User: A glutamate on one helix of UPF0235 protein Shel_02050, from Slackia heliotrinireducens, faces a nanobody's CDR2 loop.

Target sequence: MISDTLGPMSSDVTQIPIHATPKAQRNAVAGVKADDTGRLEVQVRVTVAPEGGKANKAVCETLAKAIGVSKSKVSIVRGETSRHKMAQVEAPSADIEAWMDGLPRL

Starting nanobody: QVQLQESGGGLVQPGGSLRLSCAASGFTFSLYDMRWYRQAPGEEREFVAFISRRGGLTNYADSVKGRFTISRDNGKNTLYLQMNSLKPEDTAVYFCVADLDFGDTSWGQGTQVTVSS

This is the structural model for those sequences.
Amino acid sequence: MISDTLGPMSSDVTQIPIHATPKAQRNAVAGVKADDTGRLEVQVRVTVAPEGGKANKAVCETLAKAIGVSKSKVSIVRGETSRHKMAQVEAPSADIEAWMDGLPRL
Amino acid sequence: QVQLQESGGGLVQPGGSLRLSCAASGFTFSLYDMRWYRQAPGEEREFVAFISRRGGLTNYADSVKGRFTISRDNGKNTLYLQMNSLKPEDTAVYFCVADLDFGDTSWGQGTQVTVSS
Repeated sequence: MISDTLGPMSSDVTQIPIHATPKAQRNAVAGVKADDTGRLEVQVRVTVAPEGGKANKAVCETLAKAIGVSKSKVSIVRGETSRHKMAQVEAPSADIEAWMDGLPRL
Repeated sequence: QVQLQESGGGLVQPGGSLRLSCAASGFTFSLYDMRWYRQAPGEEREFVAFISRRGGLTNYADSVKGRFTISRDNGKNTLYLQMNSLKPEDTAVYFCVADLDFGDTSWGQGTQVTVSS
């Protein structure tokens, strides 16, 4: 019986902190940068304006393309109206950390 | 329930070294990023160091870069902070922090480090 409601979803599902920048020149994952609390955030740039669900959809599609998973495997689970978001990716944490290791440190 | 227990603090002379440990239980340690924070009397808590869940990515506050090293042993469910070249300004209570799902955090009770000349 698993009773840990504060633990991760599973090793097949990984949550990563991201910072989204709207109104950029192109959709791209730019790299990894620390936030003001010292956590490393994946930096995601999207061309769309910040309002509505369009920015979150663009963020998920951009992440999925960069990671190499289908876009249905990426969702925003926290910070839907904030530039500081938590993305959930249906991929093992080892694969996600290896992918993040390959990103530029900004 | 998540539990984080720091140890290894104490009194040390300037230029000395200490190694802090944080024993983790009540969650799957290897799936979560970890941080160290510190708080001096009368001050706000201050970020010290970050380590990713598998140990491949680290980040440090500028004030400790080159002197402190964060590490983890996922087989022992333990986070570490090696503190070298200690200065009086490093005097603080040091906290272990787990970065859990959905942006939640859990904090240990802290261990006192005192660097006195």

What surrounds that glutamate?

Reply: Numbering each chain sequentially, it is target E97. Binder CDR2 also reaches target L40 and M100, while CDR3 meets target Q15, R39, V77 and R78. All structures and binding effects here are computed, not measured.

User: Would a D99Y candidate outcompete the starting nanobody?

Reply: No, it is predicted to lose badly. Binder D99 forms a salt bridge with target R39, which neutral tyrosine cannot reproduce. The candidate cannot be placed reliably, so its contacts are unknown.

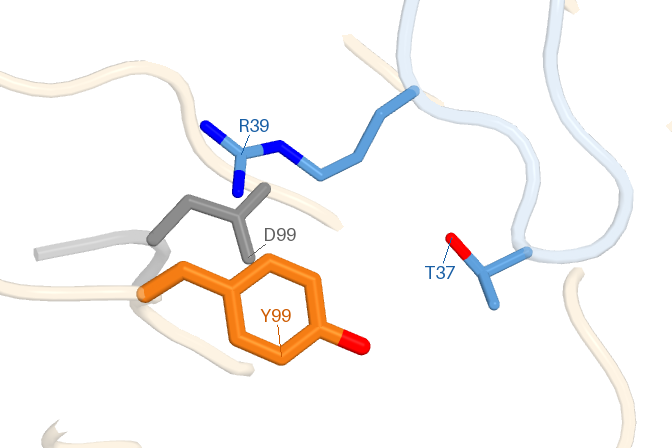
D99Y laid onto the earlier pose near target T37 and R39, with the old side chain gray, the new one orange and target residues blue. Only one of the repeated predictions is pictured each time, with dashes for its possible hydrogen bonds; the description keeps to bonds found in a majority of the models.

User: Does L57A strengthen the binder's hold?

Reply: No, predicted binding gets much weaker. Binder L57 nestles against target L40, M100 and D101. Alanine probably leaves that largely hydrophobic space unfilled, though the candidate's placement is uncertain.

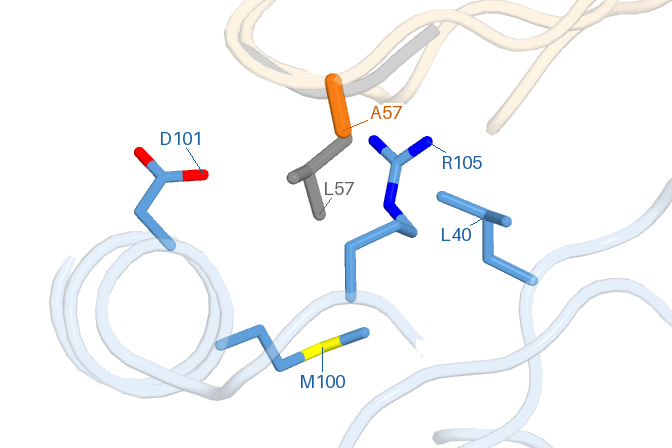
L57A laid onto the earlier pose near target L40, M100, D101 and R105.

User: Suppose F102Y were introduced. What would happen?

Reply: Probably little change. Either ring lies against target Q15 and V77, while the backbone hydrogen-bonds to Q15 and R78. The added hydroxyl finds no partner, and the parent sequence stays.

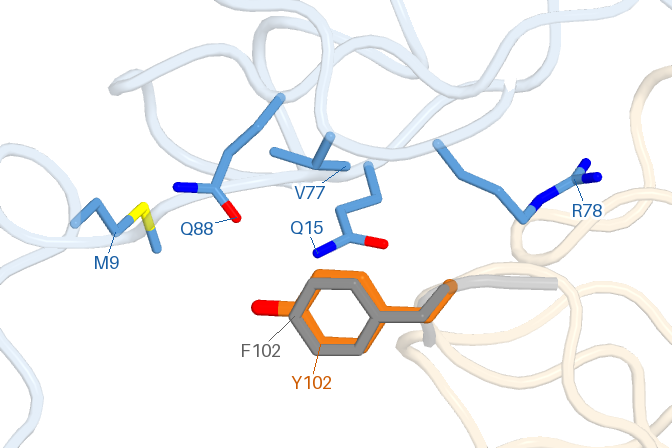
F102Y beside target Q15, V77 and R78.

User: True or false: G56S and the parent sequence bind about equally.

Reply: False; the candidate is predicted to bind better. Glycine offers target E97 only a backbone hydrogen bond. Serine keeps it, rests against E97 and adds a hydrogen bond from its hydroxyl, a good donor for a carboxylate. G56S joins the parent sequence.

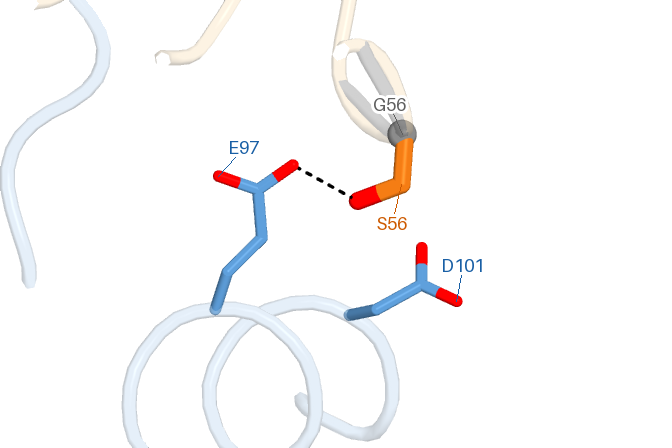
G56S beside target E97 and D101.

User: What is the expected outcome of R54L?

Reply: Likely improved. Like arginine, leucine touches target A94 and E97 and hydrogen-bonds to E97 through its backbone. A compact nonpolar side chain may suit this helix surface better. Binder D33 also no longer sits close to E97, possibly easing repulsion. R54L is carried forward alongside G56S.

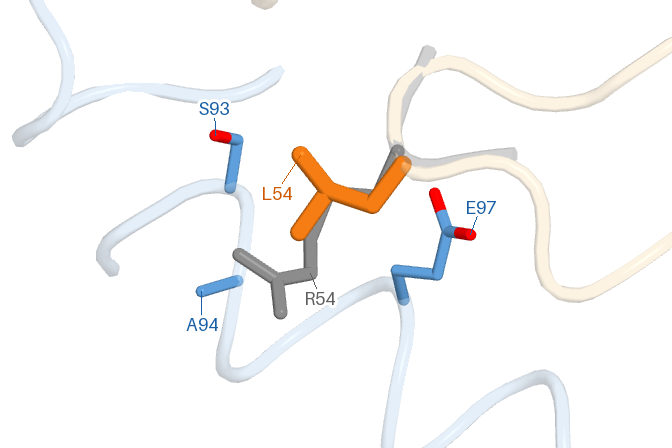
R54L beside target S93, A94 and E97.

User: Would the binder bind better or worse after R35H?

Reply: Much worse, by prediction. Binder R35, in CDR1, hydrogen-bonds to both the backbone and side chain of target T37 and leans on R39 despite their like charges. Histidine keeps only the backbone bond, probably for lack of reach. A new contact between binder F50 and target G38 does not compensate.

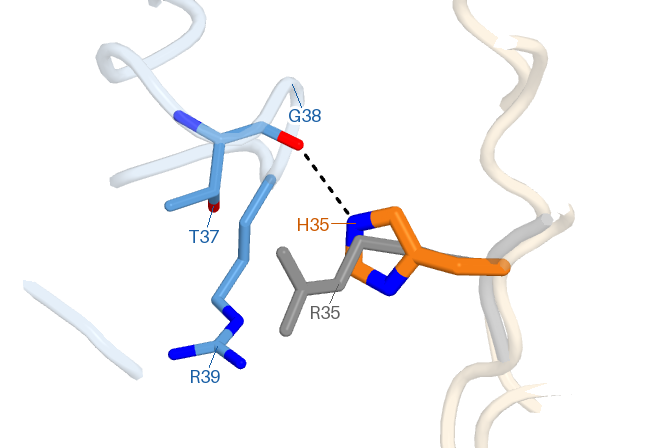
R35H beside target T37, G38 and R39.

User: Would G55R outcompete the parent sequence?

Reply: No, it would plausibly lose by a wide margin. The backbone bond to target E97 survives, but arginine forms no salt bridge. Binder R53 loses its backbone bond to E97, and binder D101 loses contact with target Q15. The loop may depend on glycine's conformational freedom.

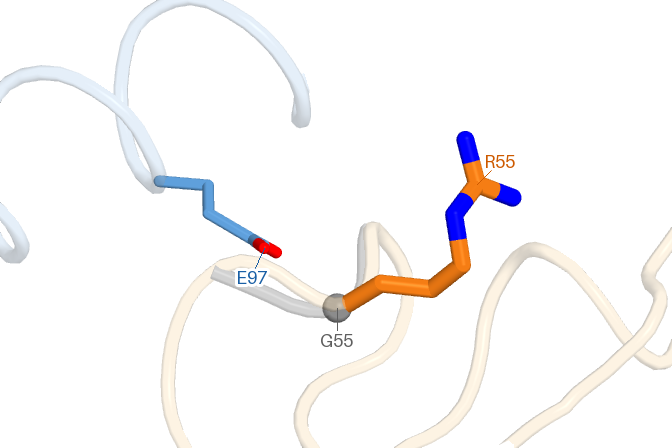
G55R beside target E97.

User: Does S52K strengthen binding?

Reply: No, computed binding falls sharply. Binder S52 hydrogen-bonds to target E97. Lysine has a complementary charge but may be too long for the space. No dependable arrangement emerges to check that explanation.

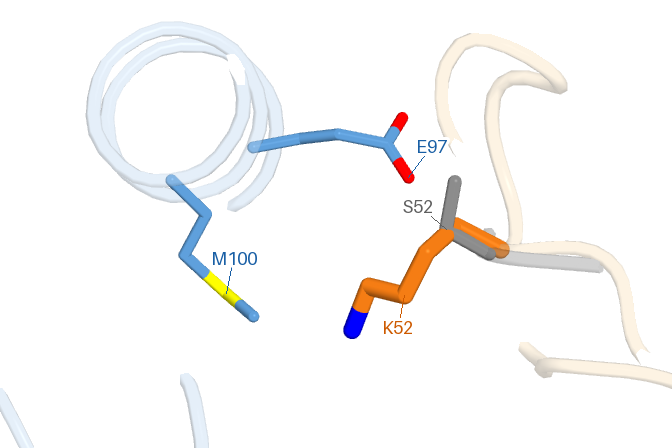
S52K beside target E97 and M100.

User: Suppose S56P were introduced. What happens to binding?

Reply: It would probably weaken. Proline touches target E97 and D101, but has neither a backbone NH nor a hydroxyl, so serine's hydrogen bonds to E97 disappear. Binder R53's backbone bond to E97 goes too. New contacts with target P8 and M9 apparently fall short of replacing them.

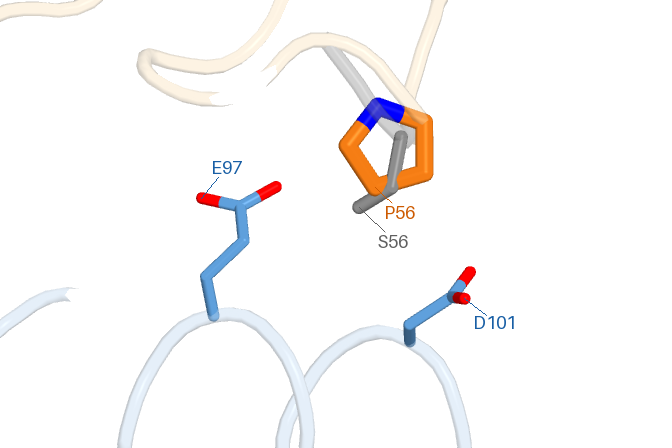
S56P beside target E97 and D101.

User: True or false: S52N binds about as well as the parent sequence.

Reply: False; it is predicted to bind far worse. Asparagine could in principle donate to target E97 as serine does, yet the modelled complex is unreliable. Together with lysine, this suggests that position 52 has room only for something small.

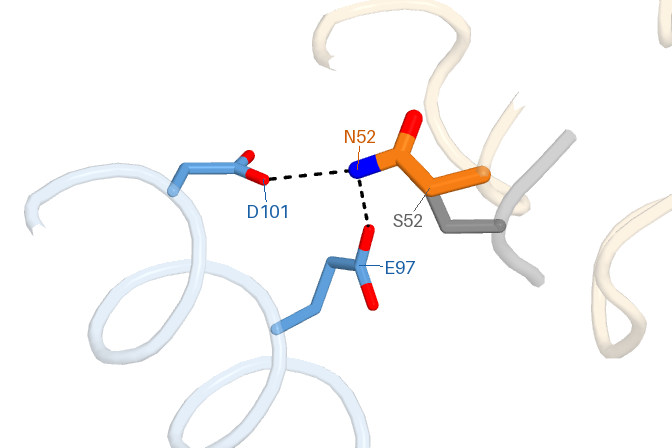
S52N beside target E97 and D101.

User: What is the expected outcome of F102Q?

Reply: Likely impaired. The backbone bonds to target Q15 and R78 remain, but glutamine loses the ring's close fit against Q15 and V77. A flexible polar side chain seems a poor replacement for that broad surface.

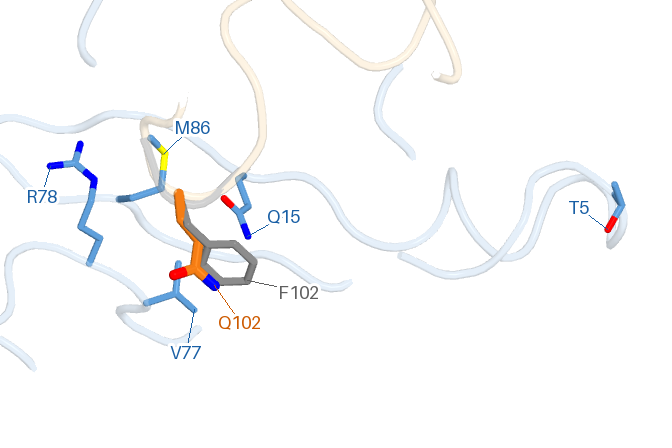
F102Q beside target Q15, V77 and R78.

User: Is binding better or worse after D101G in the binder?

Reply: Far worse, the predictions indicate. The aspartate rests against target M9 and Q15, whereas glycine makes no lasting contact. Binder F102 gains contact with target R78, but binder R35 and L57 lose theirs with target R39 and L40, respectively. Glycine may loosen CDR3 and unsettle the wider interface.

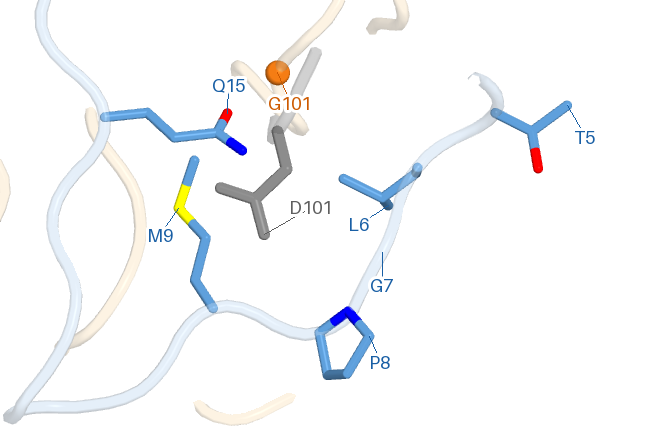
Binder D101G beside target P8, M9 and Q15.

User: Would F102G outcompete the parent sequence?

Reply: No, it would plausibly lose. As with glutamine, the backbone bonds to target Q15 and R78 persist while the side-chain contacts with Q15 and V77 vanish. Since tyrosine is tolerated, the aromatic ring appears to be what counts.

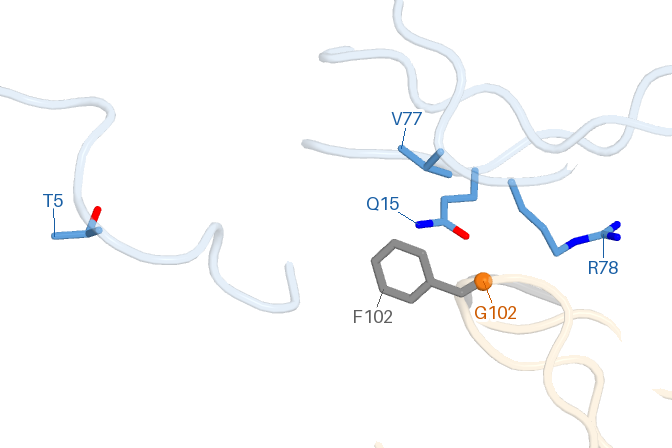
F102G beside target Q15, V77 and R78.

User: Does D99Y strengthen binding now that the parent sequence carries G56S and R54L?

Reply: No, predicted binding is again much weaker. Tyrosine gives up the salt bridge with target R39 and touches T37 as the binder shifts. Binder Y37 loses its bond to the target T37 backbone, and binder R35 and F50 slip off target R39 and L40. New contacts with target G38 and S93 do not offset this, suggesting that the salt bridge helps position the binder.

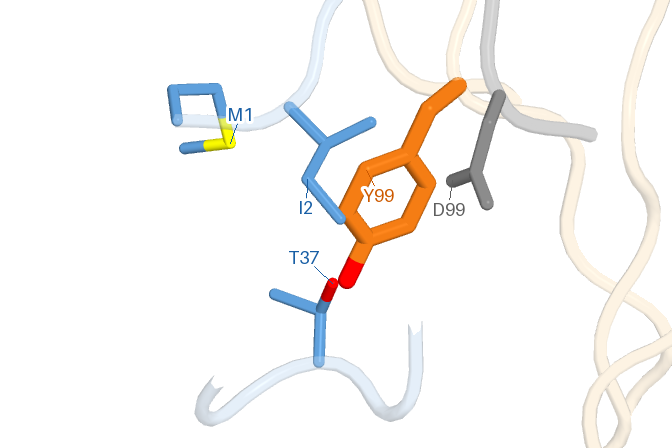
D99Y near target M1, I2 and T37, with the old binder laid onto the new pose.

User: Suppose L57Y were introduced. What would follow?

Reply: Binding would probably weaken greatly. Tyrosine keeps contact with target L40 and hydrogen-bonds to R105, but leaves target M100 and D101. Binder R53, G55 and S56 all lose their backbone bonds to E97. Alanine seems too small here, while tyrosine seems bulky enough to displace the loop.

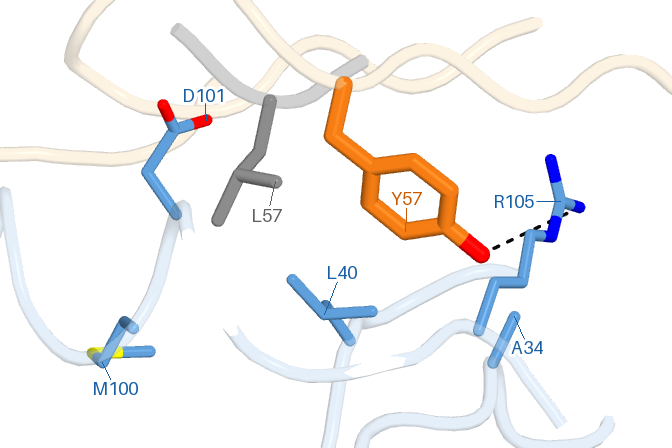
L57Y beside target L40, M100, D101 and R105.

User: True or false: D104V and the parent sequence bind about equally.

Reply: True, as modelled. Binder D104 forms a salt bridge with target R78, and valine has no persistent contact. The contacts alone do not explain why this costs so little; perhaps water competes for the ion pair. The parent sequence is kept.

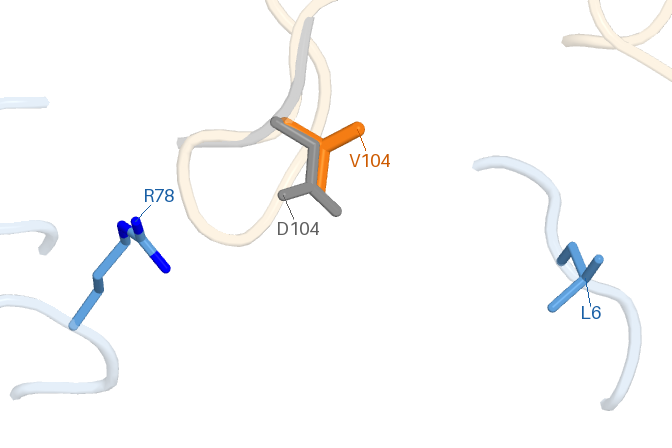
D104V beside target L6 and R78.

User: Which design is best overall?

Reply: The one carrying G56S and R54L, which is predicted to bind far better than the start and has a confidently modelled interface.

Final sequence: QVQLQESGGGLVQPGGSLRLSCAASGFTFSLYDMRWYRQAPGEEREFVAFISRLGSLTNYADSVKGRFTISRDNGKNTLYLQMNSLKPEDTAVYFCVADLDFGDTSWGQGTQVTVSS

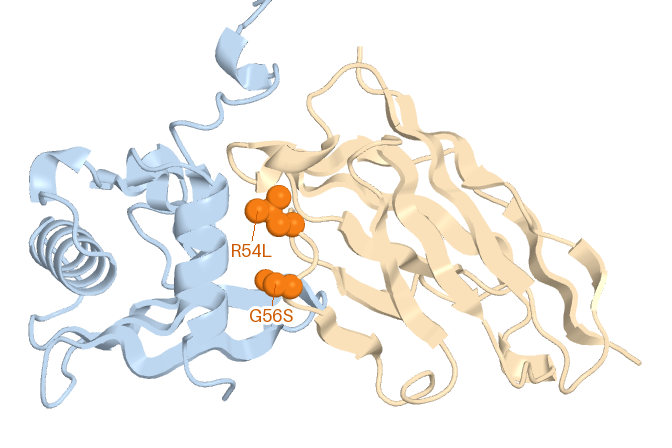
The final complex, target pale blue and binder pale orange, with the R54L and G56S side chains as orange spheres.

User: What does this target want from a binder?

Reply: The predictions favor a CDR2 loop that surrounds target E97 with hydrogen-bond donors: backbone groups from binder positions 53 to 56, and small hydroxyl side chains at 52 and 56. They favor glycine at 55, leucine at 54 against target A94, and leucine at 57 against target L40 and M100.

Elsewhere, they favor binder R35 reaching target T37, binder D99 pairing with target R39, binder D101 against target M9 and Q15, and phenylalanine or tyrosine at 102 against target Q15 and V77. The salt bridge from binder D104 looks dispensable.

The changes to avoid, on these predictions, are larger residues at 52 or 55, proline at 56, a much smaller or bulkier residue at 57, and loss of the side chains at 35, 99 and 101 or the ring at 102. Positive charge placed near target E97 does not appear to make up for a poor fit.